Side-chain changes in a minibinder for a putative T7SS-secreted protein from Streptomyces

The starting design is a helical minibinder of 91 residues, modelled against a putative T7SS-secreted protein from Streptomyces. The target sequence may represent just one domain of that protein.

Target: MTNRPTDWHVLDLDRDPVPGDPLEVKELARKLGDFADDVSSALRSVRGLSGDTAVQDWAGLSGDAYREQFGDLPNELGKLEKSYRLASGSLETYWPKLETAQADADRALAQGRTARQDLDAAKTTQGNANDWVGSAVQRELATGTPSTGTVWTGP

Starting design: MEEDKKRVLFLLLELYSAYSNKVIASADDPEEQLENHKKFIRGLKGIVNSYRNGKGKDELLRLYKKWKKAYDSGDLSSLSIDDFDVLRDER

In silico complex, binder last:
Amino acid sequence: MTNRPTDWHVLDLDRDPVPGDPLEVKELARKLGDFADDVSSALRSVRGLSGDTAVQDWAGLSGDAYREQFGDLPNELGKLEKSYRLASGSLETYWPKLETAQADADRALAQGRTARQDLDAAKTTQGNANDWVGSAVQRELATGTPSTGTVWTGP
Amino acid sequence: MEEDKKRVLFLLLELYSAYSNKVIASADDPEEQLENHKKFIRGLKGIVNSYRNGKGKDELLRLYKKWKKAYDSGDLSSLSIDDFDVLRDER
């Protein structure tokens, strides 16, 4: 489990806008690149076999419709290598961006926490000022003394 | 000699078919898909290397007979992509 904040409601969000673990993404990128290297190695082995008269013509070895669908194994291995290499590169590009986005989101959340604290403090101050005005009015009624500008100085 | 070529081709195509099915079955789990792709590459290297270096001919023939028998009977329940690990010669 990631160590991400959970109080996203402070920003009126239902959940973390940028979930995930950048270090897990980085490790996945490494694993996919390592596998692309394994596929590259296998492709070299198959190409070495293609130089052998036993498998010189993969299309010529295909005598039925089933094998014609599979007739270019080296090309399929190339596609597989490319797919994993591209995924690895994309994740290598992505994980630092995720890390940055998470830092930006966490900073915004911290600002939101501060703003909520300031709002709560302002509401308390307004309530106290309203109570003070009410008390001053009550004192005026009880004493019968005319108020000068001090009565209006609530909040 | 030509029979050895046919066995290699058959095993490569059956390995590819088995791996494709496992990749399709694991479409929602990228780690499982990667593992299935690794098994495919491992098996492919095993078949090619066994054929090229001449080692493991008995294992190649035994593997061929197992898969061919299952294919001909229509009962594939005993087959596993891991079966191809018997052809892994040396590291």

The binder lays its first two helices against a largely helical surface of the target. From helix 1, K5 meets target A54, L9 meets target W58, and L13 rests against target Y66 and F70. Helix 2 supplies the longer stretch of contact. At one end, binder L34, H37 and K38 gather around target F35, and H37 forms a hydrogen bond to target Y84. In the middle, binder F40, I41, L44 and K45 cover a mostly nonpolar strip that includes target V39, A42, L73, L77 and L80. At the other end, binder V48, Y51 and R52 lie against target L49.

All structures and binding effects described here are predicted by computation, and none is measured. Every mutation is in the binder, and each mutant is built from and compared with the template, meaning the best design so far.

Mutant 1. The mutation is K to R at position 6, where the lysine of helix 1 has no consistent contact with the target. Predicted affinity rises, and the mutant becomes the template. The arginine finds no regular partner either, although binder I41, over in helix 2, now also touches target D38. Arginine keeps the positive charge and spreads it over a broader group, but its contacts do not explain the gain.

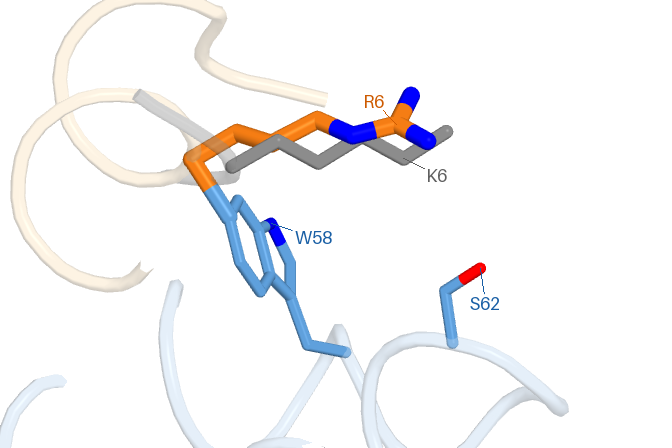
K to R at position 6 near target W58 and S62, with the old side chain in gray, the new one in orange and the target's residues in blue. Only one of the repeated predictions is pictured each time, with dashes for its possible hydrogen bonds; the text follows the consensus of the predictions, so the two can differ.

Mutant 2. F to H at position 10 replaces a helix 1 phenylalanine that only grazes target Y66. The modelled interaction gets much weaker, so F10 stays. Histidine grazes the same tyrosine, and binder L9 gains a contact with it, which leaves little in the contacts to account for the loss. Possibly the smaller, more polar ring is a poor match for this aromatic part of the target.

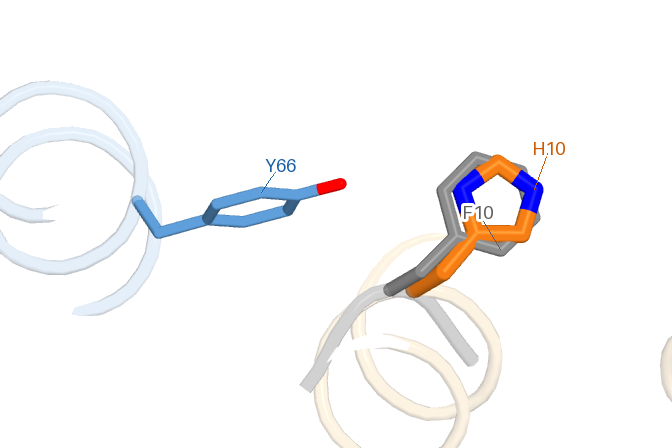
F to H at position 10, beside target Y66.

Mutant 3. In helix 2, K38 lies against the ring of target F35, and the mutation is K to L at position 38. This mutant ranks far lower and is set aside. It cannot be placed on the target with confidence. Leucine might seem a natural partner for phenylalanine, but lysine offers a long, flexible hydrocarbon stem with a charged tip that can stay in water. A shorter, branched side chain presumably cannot do the same job.

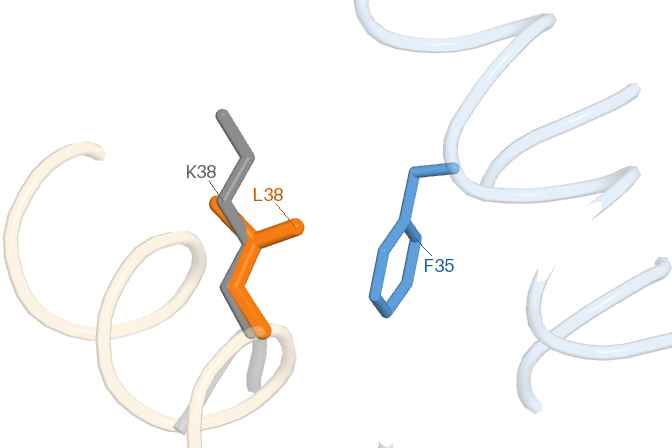
K to L at position 38, beside target F35.

Mutant 4. Three mutations come together: Y to W at position 16, H to F at position 37 and Y to A at position 51. In the template, Y16 touches target L73 and E76, and Y51 touches target L49. H37 sits against target F35, L80 and Y84, with a hydrogen bond to the last. The combination is expected to hurt badly and is dropped. No reliable binding arrangement emerges. Phenylalanine cannot make the histidine's hydrogen bond, alanine removes a ring and tryptophan needs extra room, so any of the three could be responsible.

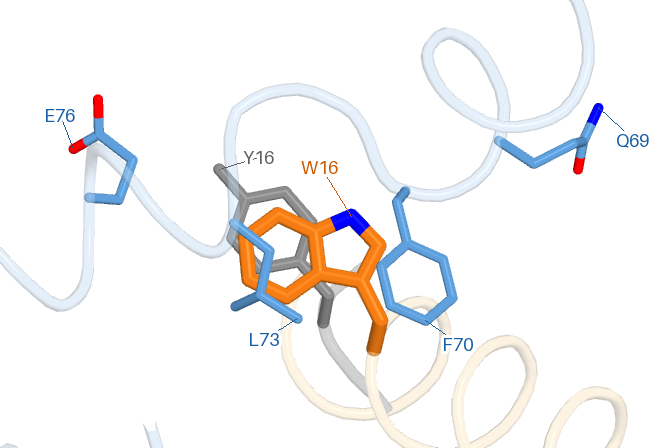
Y to W at position 16, with target Q69, F70, L73 and E76.

Mutant 5. This mutant combines R to V at position 6, L to V at position 9 and I to K at position 41. R6 has no regular partner, L9 rests on target W58, and I41 sits among target F35, D38, V39, A42 and L80. Predicted affinity falls steeply, and the template is unchanged. The mutant's position on the target is uncertain. Burying a lysine charge in the largely nonpolar surroundings of position 41 is a plausible cause, though its effect cannot be separated from those of the two valines.

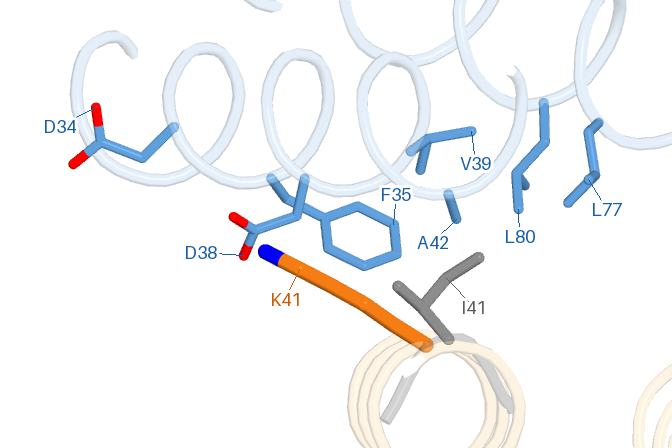
I to K at position 41, laid onto the template's pose, with target F35, D38, V39, A42, L77 and L80.

Mutant 6. Q to D at position 33 alters a helix 2 residue that just brushes target Y84. The modelled interaction gets stronger, and D33 is carried forward. The aspartate also only brushes the tyrosine, but the binder settles differently. Binder R6 now meets target A54, L9 meets target L49 and F10 meets target V55, while binder L44 loses target V46. Aspartate is often favorable near the start of a helix, so the benefit may come indirectly, through the binder's shape and seating.

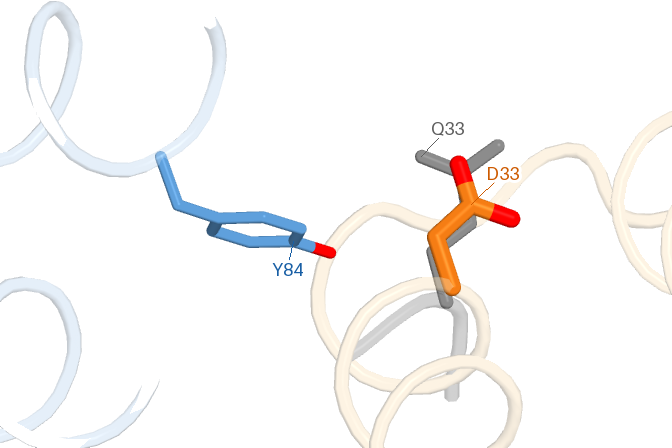
Q to D at position 33, beside target Y84.

Mutant 7. The mutations are R to Q at position 7, L to G at position 11 and L to A at position 34. In the current template, R7 touches target L61, L11 touches target Y66, and L34 nestles against target L32, F35 and Y84. The mutant ranks far lower and is not kept. Its contacts cannot be assigned with confidence. Each change shortens a side chain that meets the target, and glycine also tends to destabilize a helix, so the loss may have several sources.

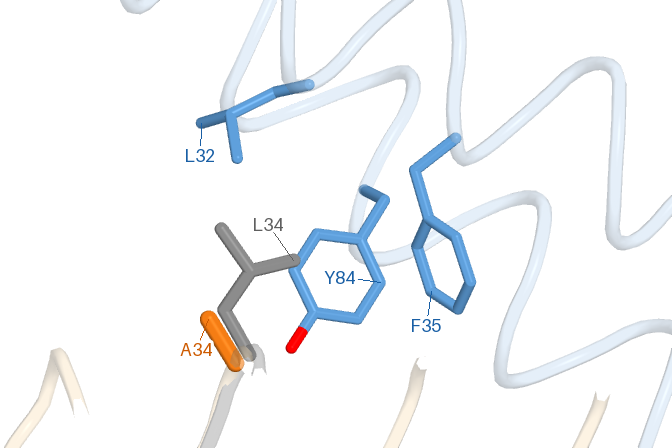
L to A at position 34, laid onto the template's pose, with target L32, F35 and Y84.

Mutant 8. L to I at position 11 is joined by E to Y at position 14 and Y to K at position 71. L11 lies against target Y66, E14 lightly touches target F70, and Y71, in helix 3, has no lasting contact with the target. Together the changes are expected to hurt a great deal, and none is retained. No dependable complex is modelled. Branching near the backbone at 11 or added bulk at 14 could disturb the fit, while the lysine at 71 could affect the binder's own fold.

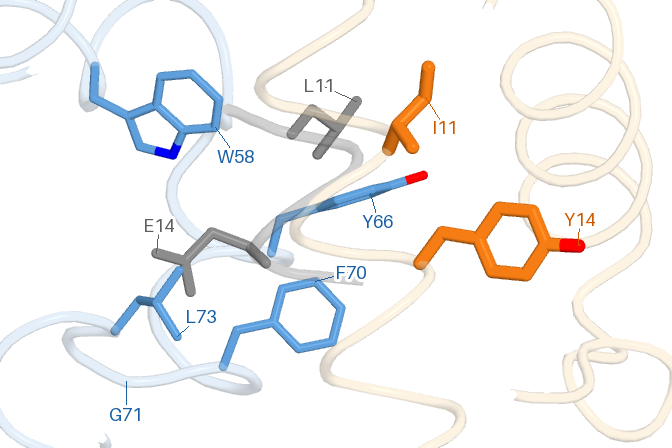
E to Y at position 14 and L to I at position 11, laid onto the template's pose, with target W58, Y66, F70, G71 and L73.

Mutant 9. A single mutation, R to I at position 7, replaces the arginine that leans on target L61. Predicted affinity falls sharply, so the template keeps R7. The mutant has no well-defined placement. As at position 38, a nonpolar partner on the target does not guarantee that a nonpolar replacement will suit. The arginine's reach, its charge or both probably matter.

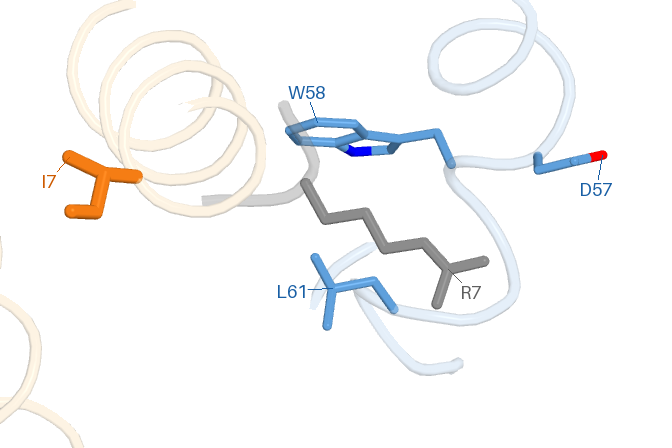
R to I at position 7, laid onto the template's pose, with target D57, W58 and L61.

Mutant 10. E to R at position 14 reverses the charge of a residue in marginal contact with target F70. The mutant ranks about level with the template, which stays as it is. The arginine makes only glancing contact with target E68 and Q69. Although E68 carries the opposite charge, the pair is probably too loosely associated and too exposed to water to contribute much.

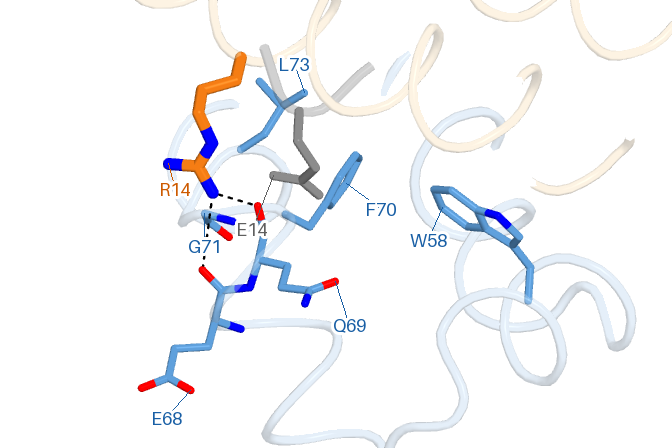
E to R at position 14, with target W58, E68, Q69, F70 and L73.

Mutant 11. Here F to H at position 10 and L to F at position 11 accompany K to L at position 38. F10 now rests against target L49, V55 and W58, L11 against target Y66, and K38 against target F35. The modelled interaction becomes far weaker, and the mutant is discarded. Its binding geometry is unresolved. The changes at 10 and 38 each caused a large loss alone on an earlier template, so this result says little about phenylalanine at 11.

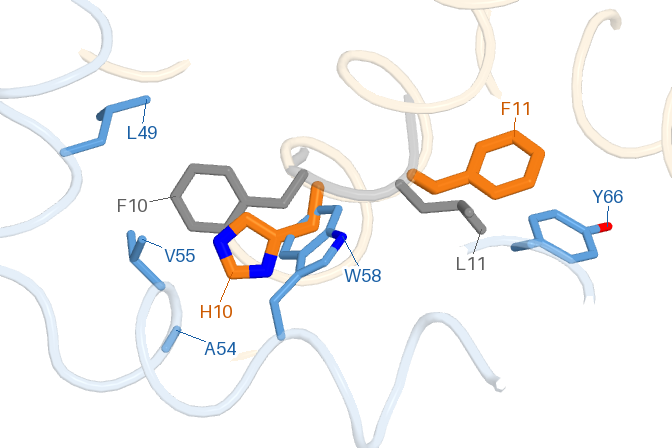
F to H at position 10 and L to F at position 11, laid onto the template's pose, with target L49, A54, V55, W58 and Y66.

Mutant 12. R to M at position 7 again changes the arginine next to target L61, this time to an unbranched, uncharged side chain. It is expected to hurt severely, and R7 remains. Methionine keeps no consistent contact, and the binder shifts. Binder R6, L9 and F10 lose target A54, L49 and V55, respectively. Instead, L9 returns to target W58, and binder K5 meets target A54 and hydrogen bonds to its backbone. Glutamine, isoleucine and methionine all lack arginine's full length and charged tip, which may help to seat helix 1, although only the last two are tested alone.

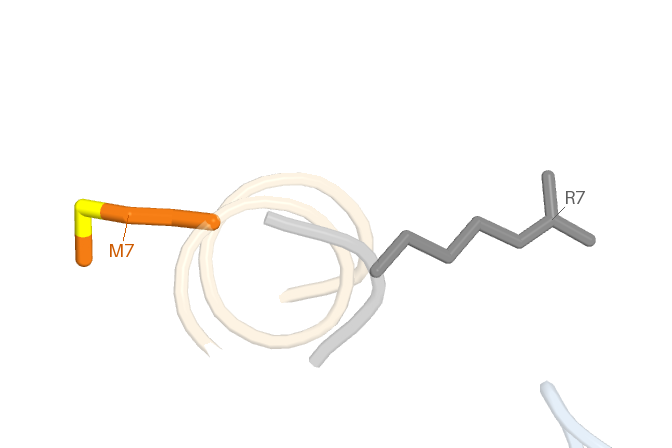
R to M at position 7, with the old binder laid onto the new pose and no target residue close enough to draw.

Mutant 13. Binder K45 lies along target S41 and A42 and donates a hydrogen bond to the backbone of target D38. The mutation is Y for that lysine, K to Y at position 45. Predicted affinity falls a long way, and the lysine is retained. The mutant cannot be positioned reliably. A rigid ring probably cannot follow the lysine's path over these small residues and still deliver a hydrogen bond to the same spot.

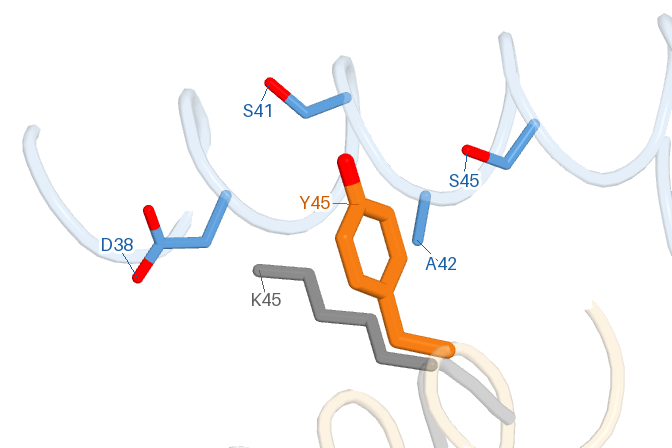
K to Y at position 45, with target D38, S41, A42 and S45.

Mutant 14. The mutations are L to F at position 34, G to K at position 56 and S to G at position 78. L34 touches target L32, F35 and Y84, whereas G56 and S78 lie in loops without regular target contact. This mutant ranks higher, and all three changes pass into the template. F34 keeps the leucine's partners, the loop residues still have none, and binder F10 loses target V55. A larger, aromatic side chain may fit better beside the target's two rings, but the loop changes could also contribute, so the credit belongs to the set.

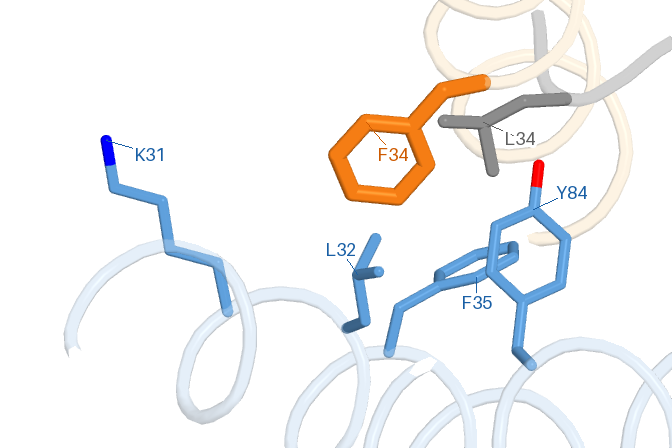
L to F at position 34, with target K31, L32, F35 and Y84.

Mutant 15. L to A at position 9 trims the helix 1 leucine that now meets target L49. The modelled interaction gets much weaker, and L9 is kept. No trustworthy placement is found. Alanine probably falls short of the nonpolar surface that leucine covers. The valine in mutant 5 is also shorter than leucine and fits this reading, though it comes with other changes.

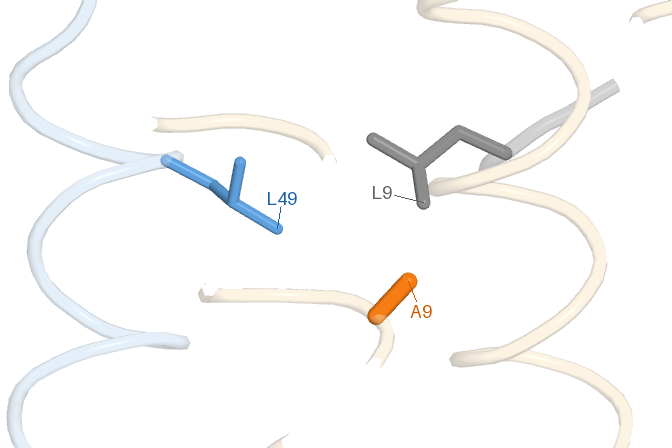
L to A at position 9, laid onto the template's pose, with target L49.

Mutant 16. A to S at position 27 adds a hydroxyl group to a loop residue with no persistent target contact. Predicted affinity is essentially unchanged, and the template keeps its alanine. The serine finds no partner on the target either, so a neutral result is reasonable for so small a change.

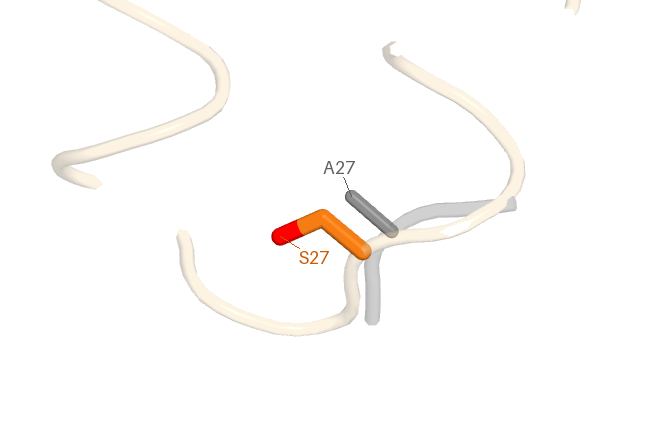
A to S at position 27, with no target residue close enough to draw.

The best design overall is mutant 14, which ranks far higher than the starting design and has a confidently predicted interface. It carries K to R at position 6, Q to D at position 33, L to F at position 34, G to K at position 56 and S to G at position 78.

Final design: MEEDKRRVLFLLLELYSAYSNKVIASADDPEEDFENHKKFIRGLKGIVNSYRNGKKKDELLRLYKKWKKAYDSGDLSGLSIDDFDVLRDER

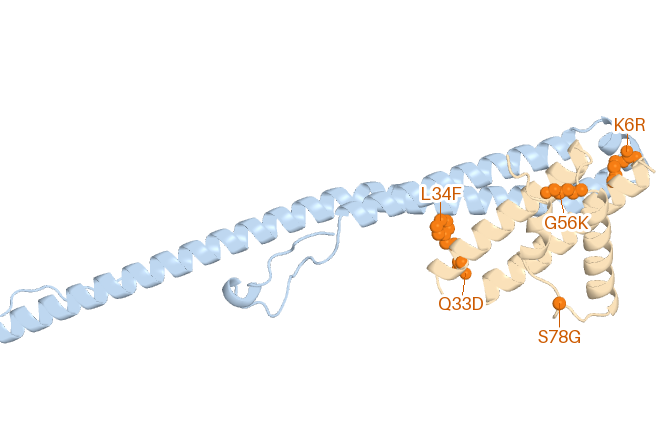
The whole final complex, with the target in pale blue, the binder in pale orange and the side chains that differ from the start as orange spheres.

The predictions favor a binder whose helix 2 covers the target's nonpolar strip. That means a large hydrophobic residue at 34, here phenylalanine, against target L32, F35 and Y84, and histidine at 37 to hydrogen bond with target Y84. Binder I41 fills the middle, L44 covers target L73 and L77, and V48 and Y51 cover target L49. These roles rest on modelled contacts, since none of these positions is tested alone. Single mutations support the long, flexible lysines at 38 and 45, and aspartate at the peripheral position 33.

In helix 1, the predictions favor arginine at 6 and 7, leucine at 9 and phenylalanine at 10, although their partners vary between models. In the final complex, R6 meets target W58, L9 meets target L49, and F10 lies against target Y66, Q69 and F70. Binder L13 also touches target F70, and binder N21 hydrogen bonds to target E76. Charge reversal at 14 and serine at 27 make little predicted difference. The changes to avoid are shrinking L9, making F10 more polar, and exchanging R7, K38 or K45 for an uncharged, more hydrophobic side chain, even where the neighboring target surface is nonpolar.